# An antibody Fv against a helical face of a Nocardia DUF2277 protein

The surface covered by this antibody Fv is a largely helical face of a DUF2277 family protein from Nocardia. Small alanine and threonine side chains line its middle, with charged residues and a tyrosine around them.

Target sequence: MSRNITVLRGLEPPATEQEIYAAAQEYVRKVGGVSGLSSTTKPAFDKAVATIAAATTTLLAELPTRGLPPTTDSPLR

Starting Fv: VH: QITLKESGPTLVKPTQTLTLTCTFSGFSLSTSGVLVSWIRQPPGKALEWLALIFRGGKQSNNPSLKSRLTVTKDTSKNQVVLTMTNMDPVDTATYYCARVIGPFLMDYWGQGTLVTVSS VL: DIQMTQSPSSLSTSVGDRVTITCRASQGIFFLVAWYQQKPGKAPKLLIYEASKLQSGVASRFSGSGSGTDFTFTISSLQPEDVATYFCQQYMFRPYTFGQGTKLEIK

All structures and changes in binding described here come from computational prediction, and none from the bench. Binder residues are prefixed HC (heavy chain) or LC (light chain), unprefixed residues belong to the target, and numbering is sequential along each chain. Each mutant is compared with the parent, the best design up to that point.

## 1. LC M92F

Relative to the parent, LC M92F is predicted to make the Fv a poorer binder. LC Met92, in CDR-L3, rests against the target's Tyr21, whereas the mutant cannot be placed reliably on the target. In these surroundings, a rigid ring may fit less easily than flexible methionine. The parent is retained.

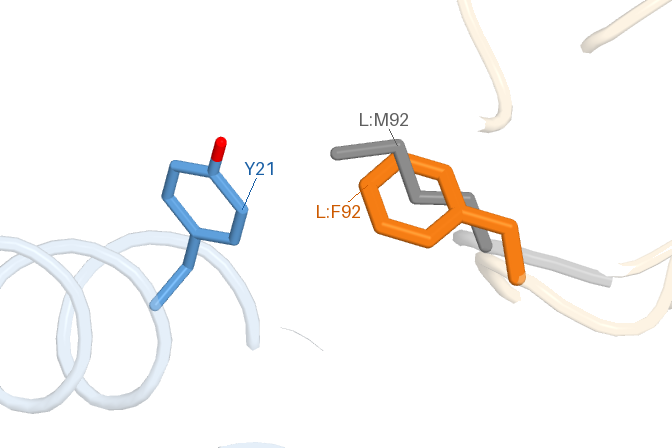
LC M92F is shown with the old side chain in gray, the new one in orange and target Tyr21 in blue. Here and below, any dashes link polar atoms that lie close in one sampled model; the description keeps to bonds found in a majority of the models.

## 2. LC F30T

In the LC F30T mutant, the modelled hold on the target is stronger. LC Phe30, in CDR-L1, touches Tyr21, Asp46 and Val49, while threonine keeps only the contact with Asp46. A small polar residue may suit this acidic neighbour and relieve crowding near Tyr21. This mutant becomes the parent.

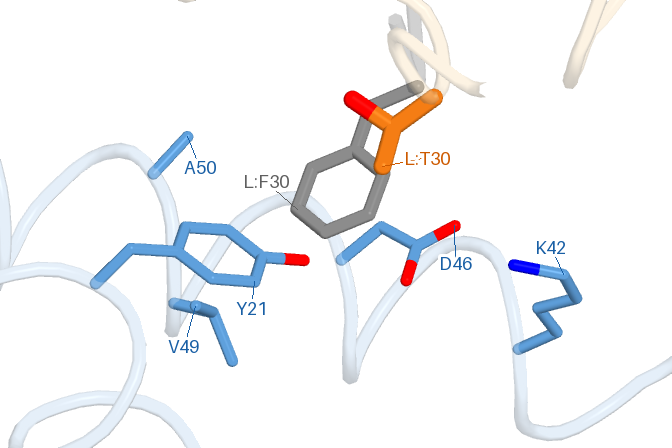
LC F30T is shown with target Tyr21, Asp46 and Val49.

## 3. HC R55N, HC K58A and LC F93K

If HC R55N, HC K58A and LC F93K are tested together, they are expected to come out far behind the parent. In the parent's CDR-H2, HC Arg55 forms a salt bridge with Glu62, and HC Lys58 meets Ala61 and hydrogen-bonds to the Leu63 backbone. LC Phe93, in CDR-L3, lies against Glu17 and Tyr21. The mutant yields no dependable complex and is dropped, with no single mutation identifiable as the cause.

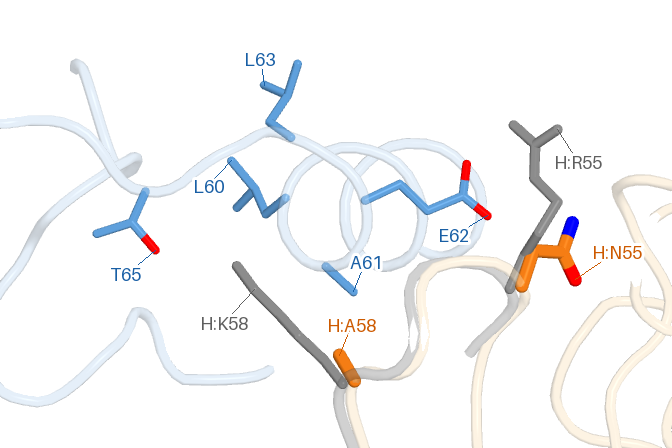
HC K58A and HC R55N are overlaid on the parent's pose near target Ala61, Glu62 and Leu63.

## 4. LC M92F

On the parent carrying LC Thr30, LC M92F makes the Fv a better predicted binder. Phenylalanine lies against Tyr21, as methionine does. Only LC F30T separates this mutant from the first, which suggests that the space around Tyr21 accommodates a ring from LC position 92 once the ring at LC position 30 is gone. The mutation is carried forward.

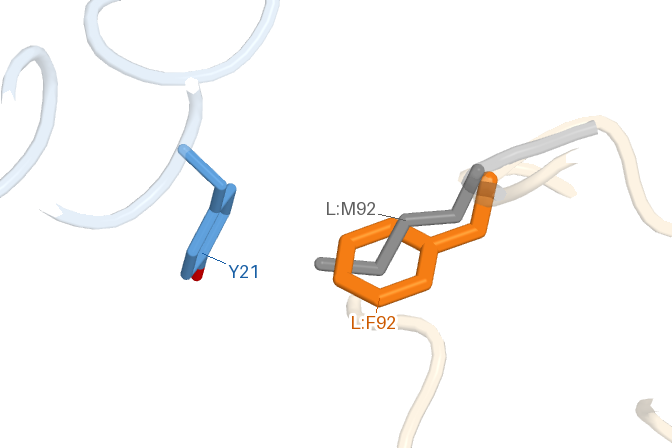
LC M92F is shown beside target Tyr21.

## 5. HC G56H

With HC G56H, the computed hold on the target is weaker. HC Gly56, in CDR-H2, only grazes Glu62, and histidine makes fuller contact. Elsewhere, LC Tyr96 gains a hydrogen bond to Glu17, but HC Phe104 loses contact with Ala54. That loss in the middle of the site may outweigh the gains at its edges. The parent stands.

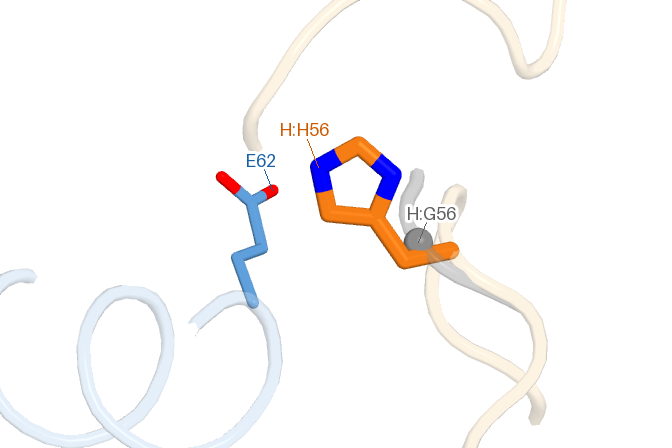
HC G56H is shown beside target Glu62.

## 6. HC G56R, HC P103L and LC F93M

The combination of HC G56R, HC P103L and LC F93M is expected to come out ahead of the parent. HC Arg56 lies along Glu62 and hydrogen-bonds to its backbone, while the backbone of HC Gly33 gains a hydrogen bond to the same glutamate. In CDR-H3, HC Leu103 settles on Ala50, where proline only skims Ala50 and Ala54. LC Met93 keeps the contacts with Glu17 and Tyr21 but gives up one with Gln18.

Added hydrogen bonding and closer nonpolar packing may both help, although their contributions cannot be separated. All three mutations enter the parent.

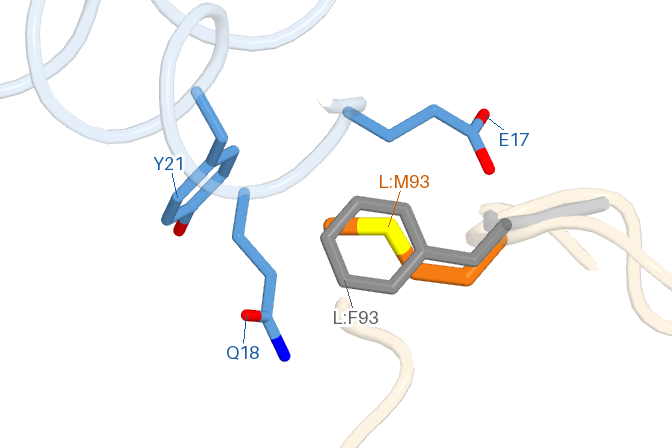
LC F93M is shown with target Glu17, Gln18 and Tyr21.

## 7. HC F54L

Relative to the parent, HC F54L is predicted to give a far poorer binder. HC Phe54, in CDR-H2, covers Ala61, and no trustworthy arrangement emerges with leucine. A flat ring probably covers this small side chain in a way that a branched chain cannot. Phenylalanine stays.

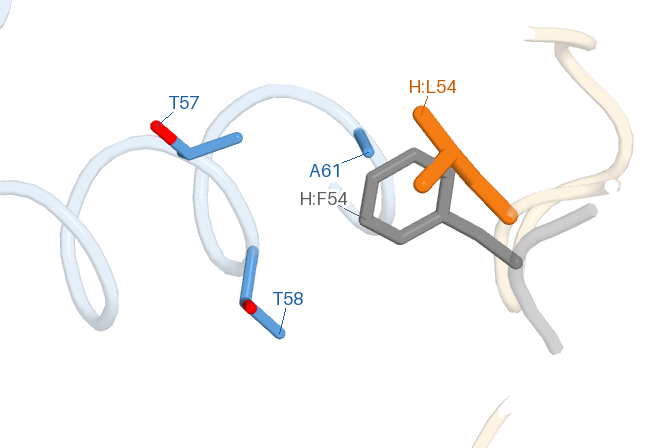
HC F54L is overlaid on the parent's pose near target Thr57, Thr58 and Ala61.

## 8. HC L35H

In the HC L35H mutant, the predicted hold is essentially unchanged. HC Leu35, in CDR-H1, has no consistent target contact, and histidine merely brushes Thr58. HC Phe54 gains contact with Thr57, while Glu62 loses its hydrogen bonds with HC Ser32 and HC Gly33 and its packing with HC Arg55. These shifts may offset one another, and the parent is kept.

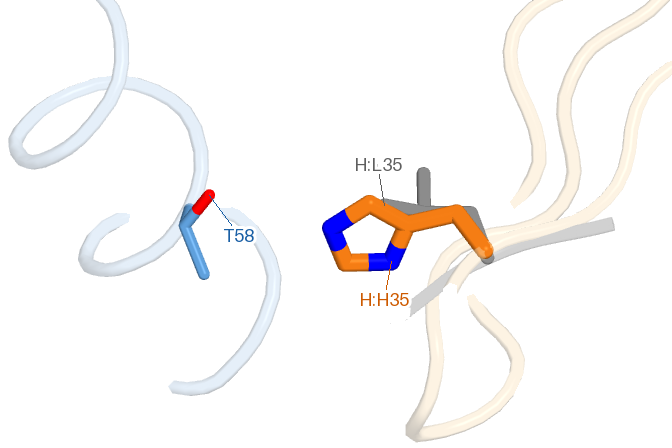
HC L35H is shown beside target Thr58.

## 9. LC R94K

If tested, LC R94K is expected to fall far behind the parent. LC Arg94, in CDR-L3, engages Glu17 through packing, a backbone hydrogen bond and a salt bridge. Lysine preserves the first two but loses the salt bridge despite its positive charge. The reach and shape of arginine's guanidinium group therefore seem important, and arginine is retained.

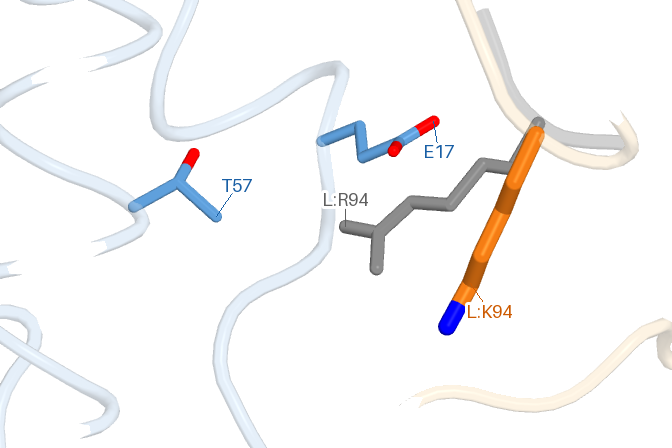
LC R94K is shown with target Glu17 and Thr57.

## 10. LC E50I

LC E50I makes the Fv a much poorer predicted binder than the parent. LC Glu50, in CDR-L2, forms a salt bridge with Lys47, which isoleucine cannot do. The mutant's placement is uncertain, but removing the acid may also expose repulsion between Lys47 and nearby LC Lys53. The mutation is discarded.

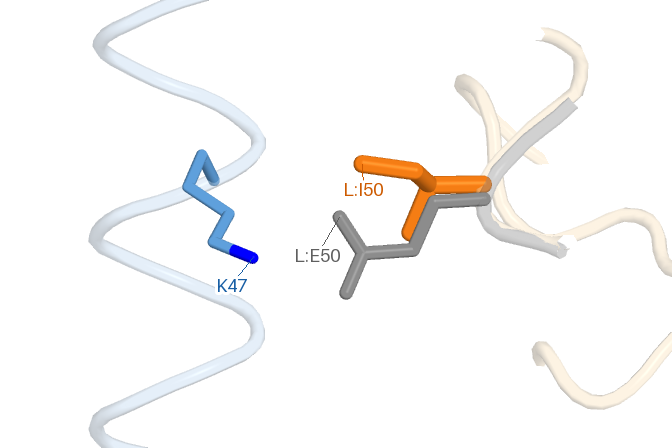
LC E50I is overlaid on the parent's pose beside target Lys47.

## 11. LC L32Y

In the LC L32Y mutant, the modelled hold is far weaker. LC Leu32, in CDR-L1, makes only glancing contact with Ala50, and the tyrosine mutant has no well-defined binding mode. So slight a contact does not explain the loss, though there may be too little room for a ring. Leucine stays.

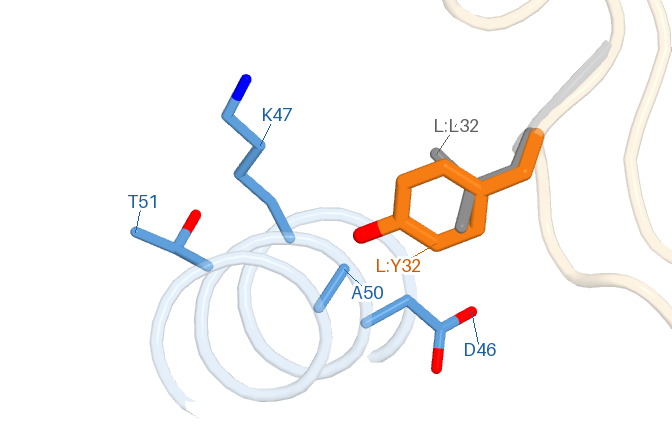
LC L32Y is overlaid on the parent's pose near target Asp46, Lys47, Ala50 and Thr51.

## 12. HC R55I

HC R55I is expected to come out about level with the parent. Isoleucine gives up the salt bridge to Glu62 but still lies against that residue, and HC Arg56 gains contact with Pro64. The salt bridge thus appears dispensable, or compensated by the new contact. The parent is unchanged.

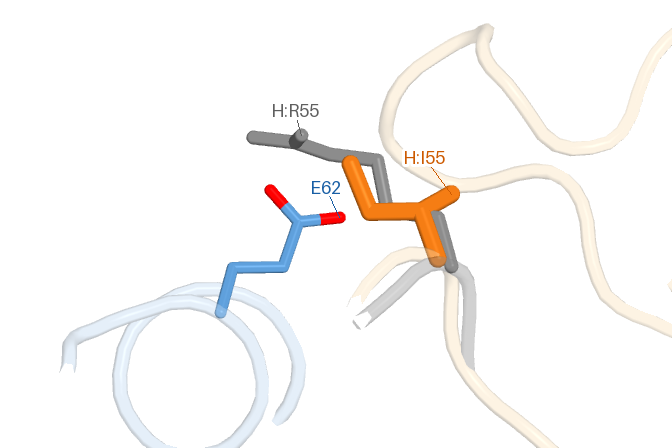
HC R55I is shown beside target Glu62.

## 13. HC F54Y

Relative to the parent, HC F54Y is predicted to give a roughly equivalent binder. Tyrosine covers Ala61 as phenylalanine does. Alongside the leucine result, this suggests that the aromatic ring matters and the hydroxyl adds little. The mutation is not adopted.

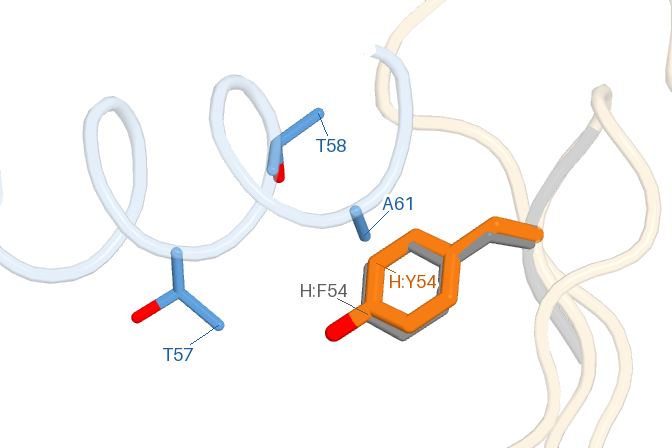
HC F54Y is shown with target Thr57, Thr58 and Ala61.

## 14. HC F104E

With HC F104E, the computed hold is much weaker. HC Phe104, in CDR-H3, lies across Ala54 and Thr57, and the mutant cannot be positioned with any certainty. Glutamate would probably bury a charge against this uncharged patch while forfeiting the ring's packing. The parent is retained.

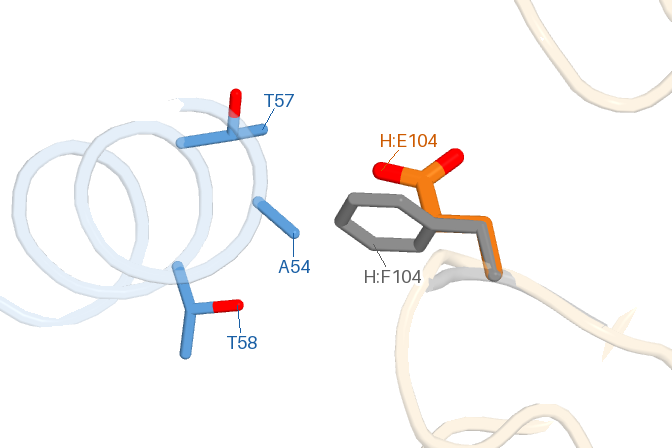
HC F104E is overlaid on the parent's pose near target Ala54, Thr57 and Thr58.

## 15. HC R55K

If tested, HC R55K is expected to be about level with the parent. Like isoleucine, lysine touches Glu62 without a salt bridge, and HC Arg56 again reaches Pro64. Charge at this position seems to matter little, and the parent stands.

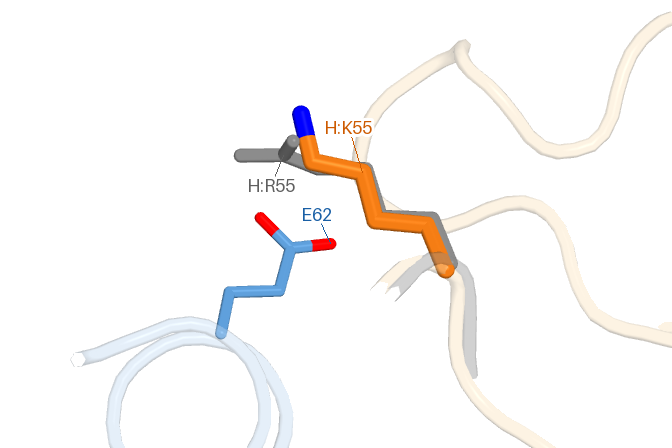
HC R55K is shown beside target Glu62.

## The resulting design and the target's preferences

The best design is mutant 6, which carries HC G56R, HC P103L, LC F30T, LC M92F and LC F93M. It is predicted to bind far better than the starting Fv, with moderate confidence in the modelled interface.

Final Fv: VH: QITLKESGPTLVKPTQTLTLTCTFSGFSLSTSGVLVSWIRQPPGKALEWLALIFRRGKQSNNPSLKSRLTVTKDTSKNQVVLTMTNMDPVDTATYYCARVIGLFLMDYWGQGTLVTVSS VL: DIQMTQSPSSLSTSVGDRVTITCRASQGITFLVAWYQQKPGKAPKLLIYEASKLQSGVASRFSGSGSGTDFTFTISSLQPEDVATYFCQQYFMRPYTFGQGTKLEIK

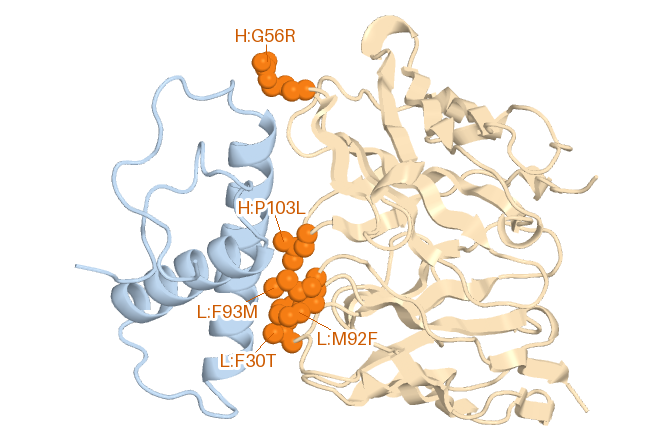
The final complex is shown with the target in pale blue, the binder in pale orange and side chains that differ from the start as orange spheres.

Over the small residues in the middle of the site, the predictions favor aromatic cover: HC Phe104 on Ala54 and Thr57, and phenylalanine or tyrosine at HC position 54 on Ala61. Against Tyr21 they favor LC Phe92, provided it is paired with the small LC Thr30.

At the charged edges, they favor LC Arg94 opposite Glu17 and LC Glu50 opposite Lys47. HC position 55, beside Glu62, is more permissive and accepts arginine, lysine or isoleucine. HC Arg56, HC Leu103 and LC Met93 are supported only as a set.

The predictions argue against losing either light-chain salt bridge, placing phenylalanine at both LC positions 30 and 92, and introducing HC Leu54, HC His56, HC Glu104 or LC Tyr32. They also disfavor combining HC Asn55, HC Ala58 and LC Lys93.